# Minibinder replacements against S23 ribosomal protein

The target was S23 ribosomal protein from Chloroflexota.

Target sequence: MRVESSVAMVKGYTHRNLILWNRAQQLALDVITIARRMPNTWSNAVIARQIIASATSIGANIAEGHGRYTPGAHRNHLAIAKGSTAETDRWLDLLRRSGYLSEEDEARLHSECQEIAAMLTSKTGACHPITHVNDS

Starting binder sequence: MSDDDRREVEEVRREFAEHLARVTRTLSPGRVFLAMLRLFSELDARARSQPARDAALDLFEAYLRSLQQ

The predicted pose of the binder on its target:
């Protein structure tokens, strides 16, 4: 399949934005790979749709935020992306507990989710740095 | 695979290719991704056969891989 023109369309991103975007898209690809291994049952089809949706939502919300001109709208999309990352991480744990993902593979993907979430948190601070003391 | 399934698969392939070509001419890379994700979700939701569902996922996966190069 000829998809090389799509790669050319990505070249406008900054290096740092491209790294975060690429890692989110690779996570989505890893999730699709796992979903393909699951036996084709009704319950697995539901789970597969949910985890693919949450994983692809990460990149979708990064893309939505990147095109926004206001810091508030950008931060909202990054917050959604972070939530989708956490949701993906929870589904990965379910798949490990269900026998569809090895403990080693789940640990690696969990670590990737944590790193993506950390990068999203850092980008949120850069858009609208907030300094406060939380006393709890 | 039935003749109906074969037609459905070809419809999925055609619709995906045409949409990708159309949106890449006018949309930014992020908007292209959003358009293709939306199309994939629609194709998956309305698929009447497993081969059509497989085709939609295959095409979306190939698109994602093209972005990683």
């Amino acid at each position: 399949m000829r998809v090389e023109s799509s790669v050319a369309m990505v070249k406008g991103y900054t290096h740092r934005n491209l790294i975060l975007w690429n890692r989110a898209q690779q996570l989505a690809l890893d999730v699709i790979t796992i979903a393909r291994r699951m036996p084709n049952t009704w319950s697995n089809a539901v789970i597969a749709r949910q985890i693919i949706a949450s994983a692809t939502s990460i990149g979708a919300n990064i893309a939505e935020g990147h095109g926004r001109y206001t810091p508030g709208a950008h931060r909202n999309h990054l917050a959604i992306a972070k939530g989708s990352t956490a949701e993906t991480d929870r589904w990965l744990d379910l798949l490990r507990r269900s026998g569809y993902l090895s403990e080693e593979d789940e640990a690696r993907l969990h670590s990737e989710c944590q790193e993506i979430a950390a990068m999203l948190t850092s980008k949120t601070g850069a858009c609208h740095p907030i300094t406060h003391v939380n006393d709890s | 695979m039935s003749d109906d399934d074969r037609r459905e698969v070809e419809e999925v392939r055609r619709e995906f290719a045409e949409h990708l070509a159309r949106v890449t001419r006018t949309l930014s890379p992020g908007r292209v991704f959003l358009a293709m994700l939306r199309l994939f979700s629609e194709l998956d939701a309305r698929a009447r056969s497993q081969p059509a569902r497989d085709a939609a996922l295959d095409l979306f996966e190939a698109y994602l891989r093209s972005l990683q190069q």

All structures and effects on binding were computed, and none was tested by experiment.

## 1. Q68M

Q68M, near the end of binder helix 3, was predicted to be helpful. The glutamine had rested against target N22 and hydrogen-bonded to its backbone. Methionine instead lay against target W21, Q25 and L29, a partly nonpolar patch that plausibly suited it. The binder also shifted, bringing its F33, L37 and F40 against target T56, A53 and I52, respectively, so the gain may not have been purely local. This variant became the parent sequence.

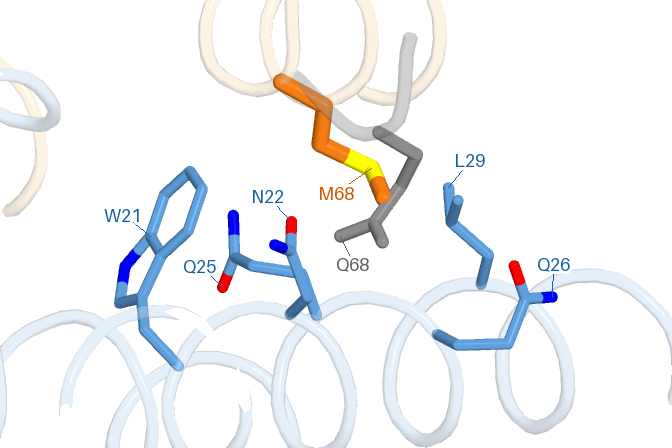
Q68M beside target W21, N22, Q25, Q26 and L29, with the old side chain in gray, the new one in orange and target residues in blue. Dashes in these pictures mark polar contacts in a single prediction; only those that persist from model to model count as bonds in the text.

## 2. D58G

D58G, in helix 3, came out far behind in the prediction. The aspartate had formed a salt bridge with target R36, and with glycine the binder could not be placed reliably. Both the lost charge and glycine's tendency to loosen helices may have contributed.

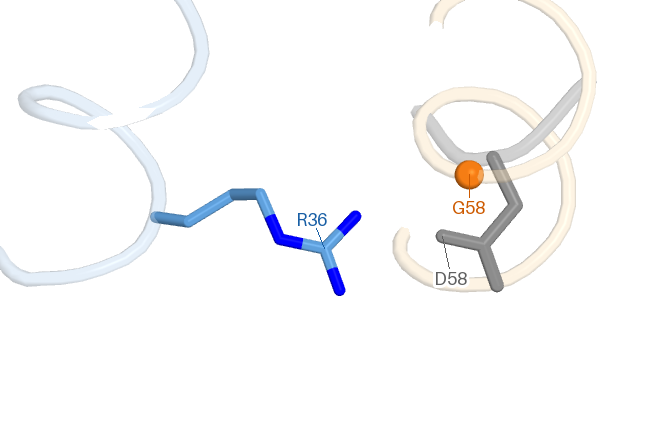
D58G shown with target R36.

## 3. D44A

The helix 2 replacement D44A was computed to be strongly unfavorable. Binder D44 had lain against target R49 and formed a salt bridge with it, a pairing unavailable to alanine. No dependable model of the complex emerged, and aspartate was retained.

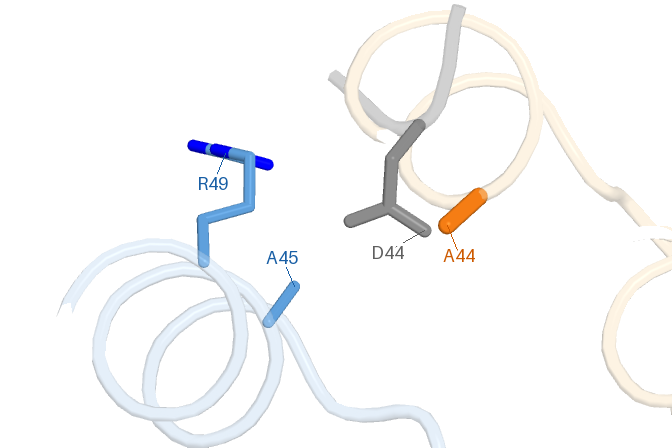
D44A next to target A45 and R49.

## 4. S66W

S66W, in helix 3, was predicted to be harmful. Serine had made no consistent contact with the target, whereas tryptophan reached target V7. Elsewhere, binder R53 lost its hydrogen bond and packing with target N40, and binder R31 gained a salt bridge to target E64 while approaching the like-charged target R68. The costs may have outweighed the added contacts.

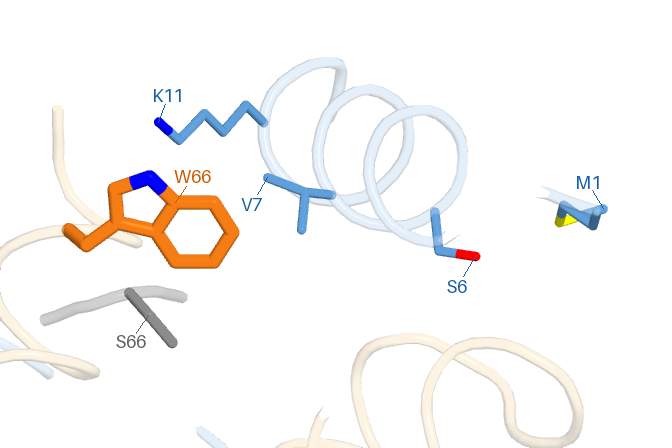
S66W with target M1, S6, V7 and K11.

## 5. E61H

With E61H in helix 3, the design fell far behind the parent sequence in the prediction. Glutamate had formed a salt bridge with target R36. Histidine touched target L29, I32, T33 and R36 and hydrogen-bonded to the last two, but offered no negative charge. The binder moved, giving up the contacts that its F33, L37 and F40 had gained in step 1, although F33 found other partners. Richer local contact apparently could not offset these losses.

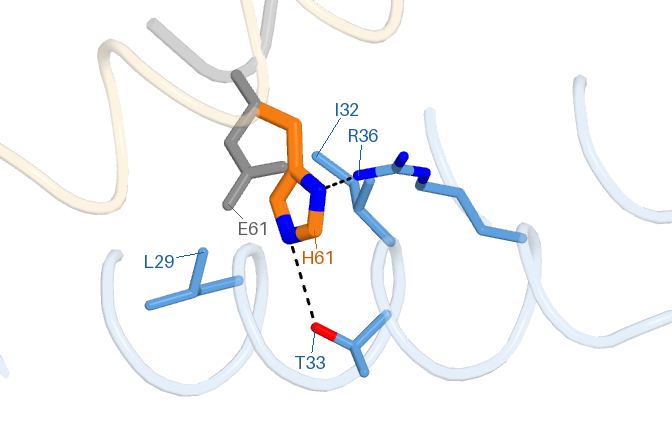
E61H among target L29, I32, T33 and R36.

## 6. D44L

D44L was computed to be unfavorable. Leucine still leaned on target R49 but could not preserve the salt bridge, a likely source of the penalty. The binder also changed position, and its Q50 and R53 both lost hydrogen bonds to target N40.

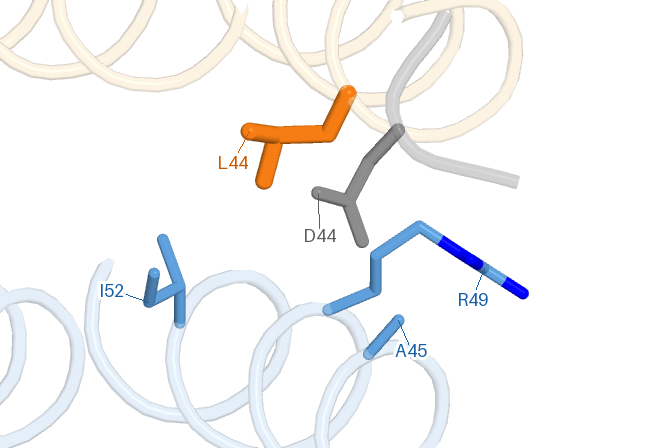
D44L near target A45, R49 and I52.

## 7. F40M

F40M, in helix 2, was predicted to be very harmful. The phenylalanine ring had sat against target I52, while the methionine variant yielded no trustworthy binding arrangement. This suggested that a flexible nonpolar chain was a poor substitute for a broad, rigid ring here.

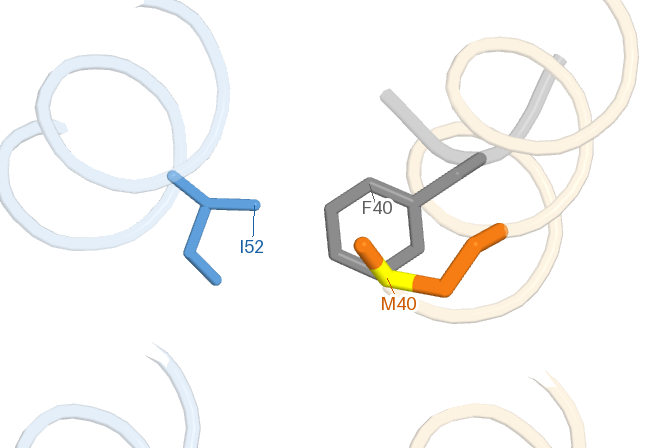
F40M beside target I52.

## 8. F40L

F40L also came out far behind in the prediction. Leucine only grazed target I52, and binder F60 lost its own contact with that residue. Binder R53 separated from target N40, and new contacts by binder R31 and F33 did not compensate. Together with step 7, this implied that position 40 needed size and shape as well as hydrophobicity.

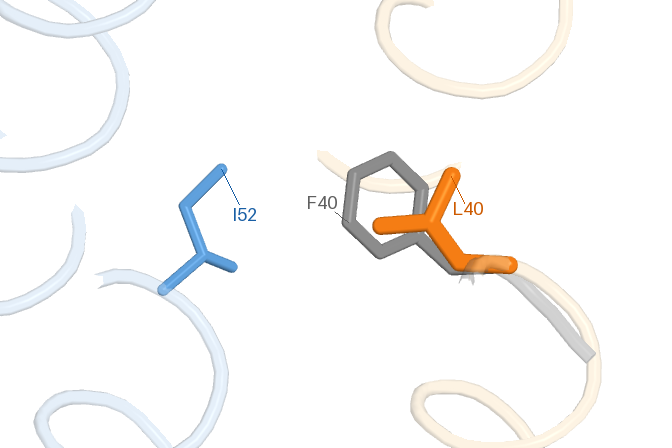
F40L shown with target I52.

## 9. F60I

The replacement F60I, in helix 3, was computed to be unfavorable. Phenylalanine had spanned target I52 and T56, but isoleucine merely brushed target I32. Binder L64 also lost contact with target T56. The smaller, branched side chain probably left this part of the interface underfilled.

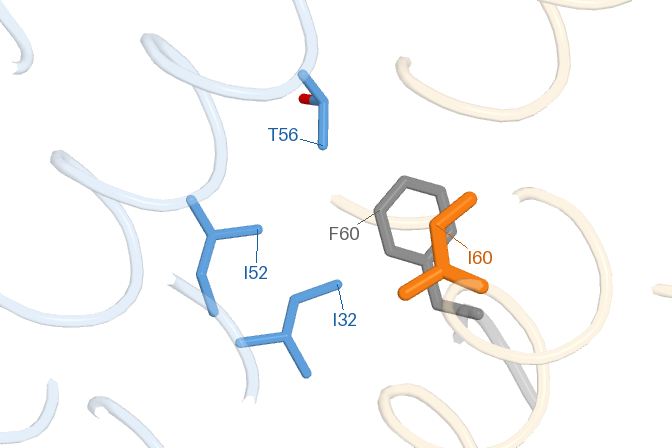
F60I with target I32, I52 and T56.

## 10. D44S

D44S was predicted to be harmful. Serine stayed in contact with target R49 without the salt bridge. Binder S28 gained a hydrogen bond to target E64, while binder R53 lost its contacts with target N40 and A45. Alanine, leucine and serine had all fared worse than aspartate, pointing to the missing negative charge as their shared weakness.

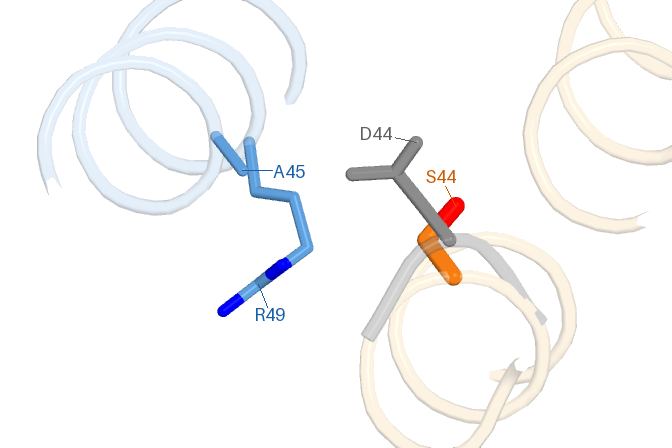
D44S alongside target A45 and R49.

## 11. E61Y

In the prediction, E61Y came out behind. Tyrosine covered target L29, I32, T33 and R36 and hydrogen-bonded to T33, at the expense of the salt bridge to R36. As with histidine, the binder shifted, and its F33, L37 and F40 lost their respective contacts with target T56, A53 and I52. An acidic residue seemed to suit this position better than a ring.

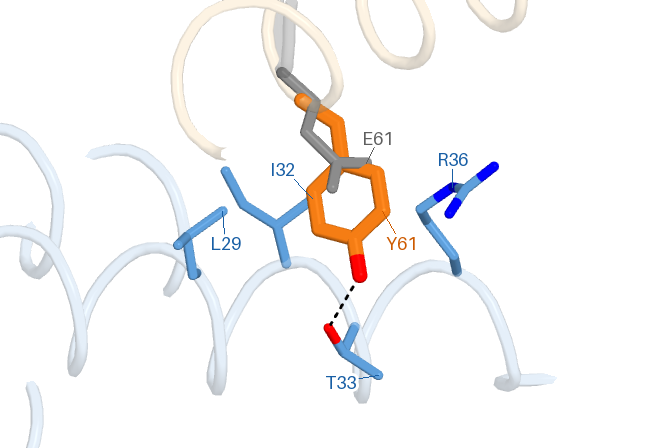
E61Y against target L29, I32, T33 and R36.

## 12. T24M

T24M, in helix 1, was computed to be unfavorable. Threonine had no lasting partner on the target, and methionine reached target V3. Binder R31 and R53 came close to target R68 and R49, respectively. Repulsion between these arginines may have played a part, but the contacts did not clearly explain the result.

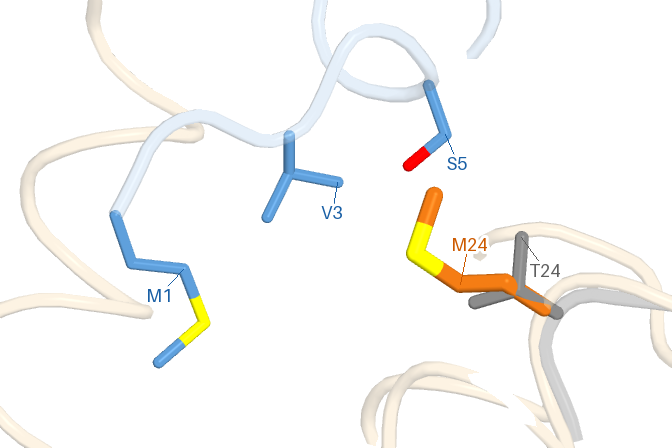
T24M near target M1, V3 and S5.

## 13. D54Q

D54Q, in helix 3, was predicted to be harmless, with no clear benefit. Aspartate had scarcely reached target R36, while the longer glutamine hydrogen-bonded to it. Binder L34 gained contact with target A60, binder R53 traded packing on target N40 for W42, and binder M68 left target W21. These changes appeared to cancel, and the parent sequence still carried Q68M alone.

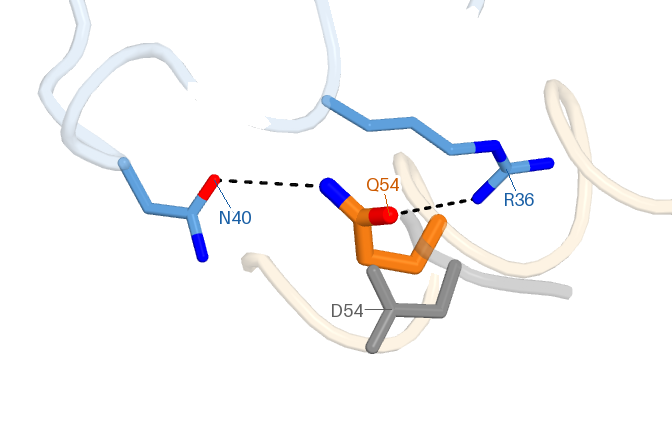
D54Q with target R36 and N40.

## 14. F40W

F40W came out far ahead in the prediction. Tryptophan kept phenylalanine's contact with target I52 and extended onto target R49. An indole offers a broad face to both aliphatic side chains and arginine, which could explain why it improved a position where methionine and leucine had done poorly. The gain came even though binder R53 left target A45 and approached the positive target R49. F40W joined Q68M in the parent sequence.

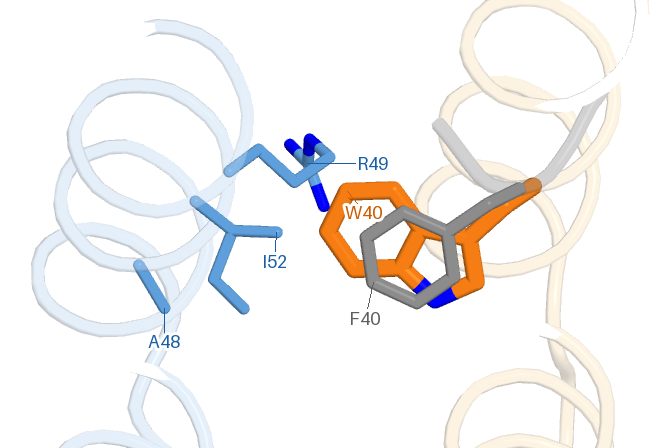
F40W beside target A48, R49 and I52.

## 15. F33Q

F33Q, in helix 2, was computed to be favorable. Phenylalanine had rested on target T56, S57 and A60. Glutamine kept the contacts with T56 and A60 and added hydrogen bonds to target Q25 and the T56 backbone, probably making better use of a partly polar surface. Nearby, binder S28 and the backbone of binder R31 gained hydrogen bonds to target E64. The replacement was carried forward.

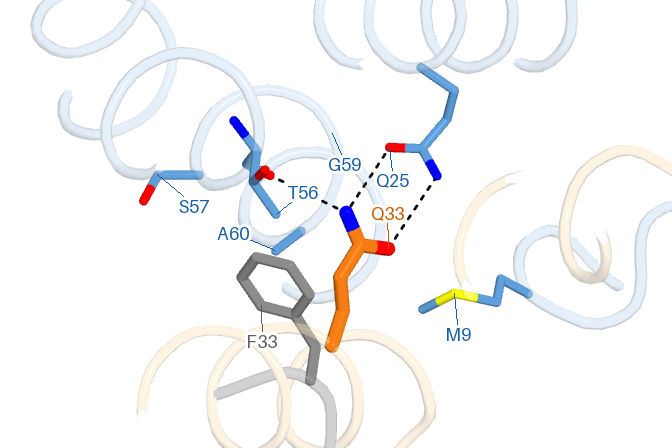
F33Q among target Q25, T56, S57 and A60.

## 16. L37Q

L37Q, in helix 2, came out about level with the parent sequence in the prediction. Leucine had contacted target I52, A53 and T56, whereas glutamine touched only A53. The contacts did not explain why the reduced packing cost so little. Leucine was retained.

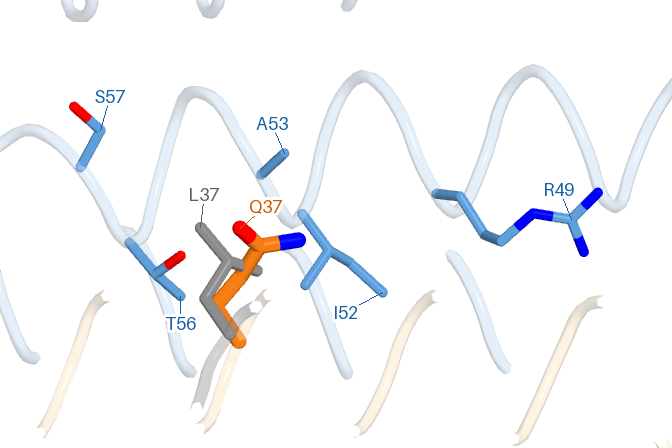
L37Q with target R49, I52, A53, T56 and S57.

## The resulting design

The best design was Q68M/F40W/F33Q. It came out far ahead of the starting binder in the prediction, and its interface was modeled with confidence.

Final binder sequence: MSDDDRREVEEVRREFAEHLARVTRTLSPGRVQLAMLRLWSELDARARSQPARDAALDLFEAYLRSLMQ

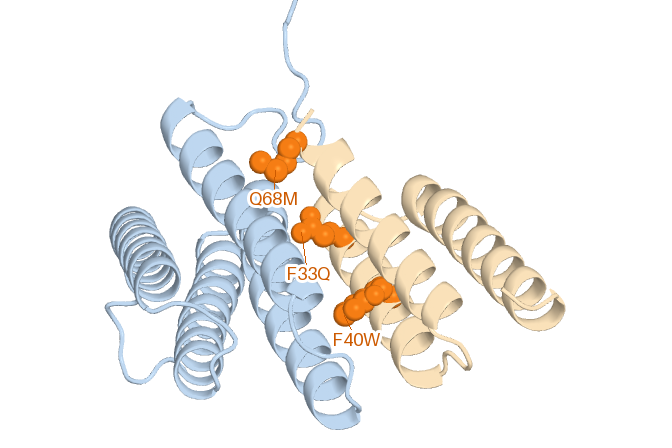
The whole final complex, with the target in pale blue, the binder in pale orange and the side chains of Q68M/F40W/F33Q as orange spheres.

## What this target wants from a binder

The predictions favored an interface carried by binder helices 2 and 3, with aromatic side chains around target I52. Position 40 did best with tryptophan, which also covered target R49. At position 60, phenylalanine was preferred to isoleucine and finally contacted target I32, I52 and T56.

Around these rings, the predictions favored acidic residues facing the target's arginines: binder D44 for R49, and binder D58 and E61 for R36. Every replacement tried at those positions was computed to be unfavorable. Position 33 benefited from a glutamine that could both pack and hydrogen-bond near target Q25 and T56. Position 68 benefited from methionine, which ended up against target Q25 and Q26. Positions 37 and 54 each tolerated glutamine.

The changes to avoid, according to the predictions, were removing those salt bridges, exchanging the central rings for aliphatic chains, and adding bulky nonpolar residues at binder positions 24 and 66, near the target's N-terminal segment.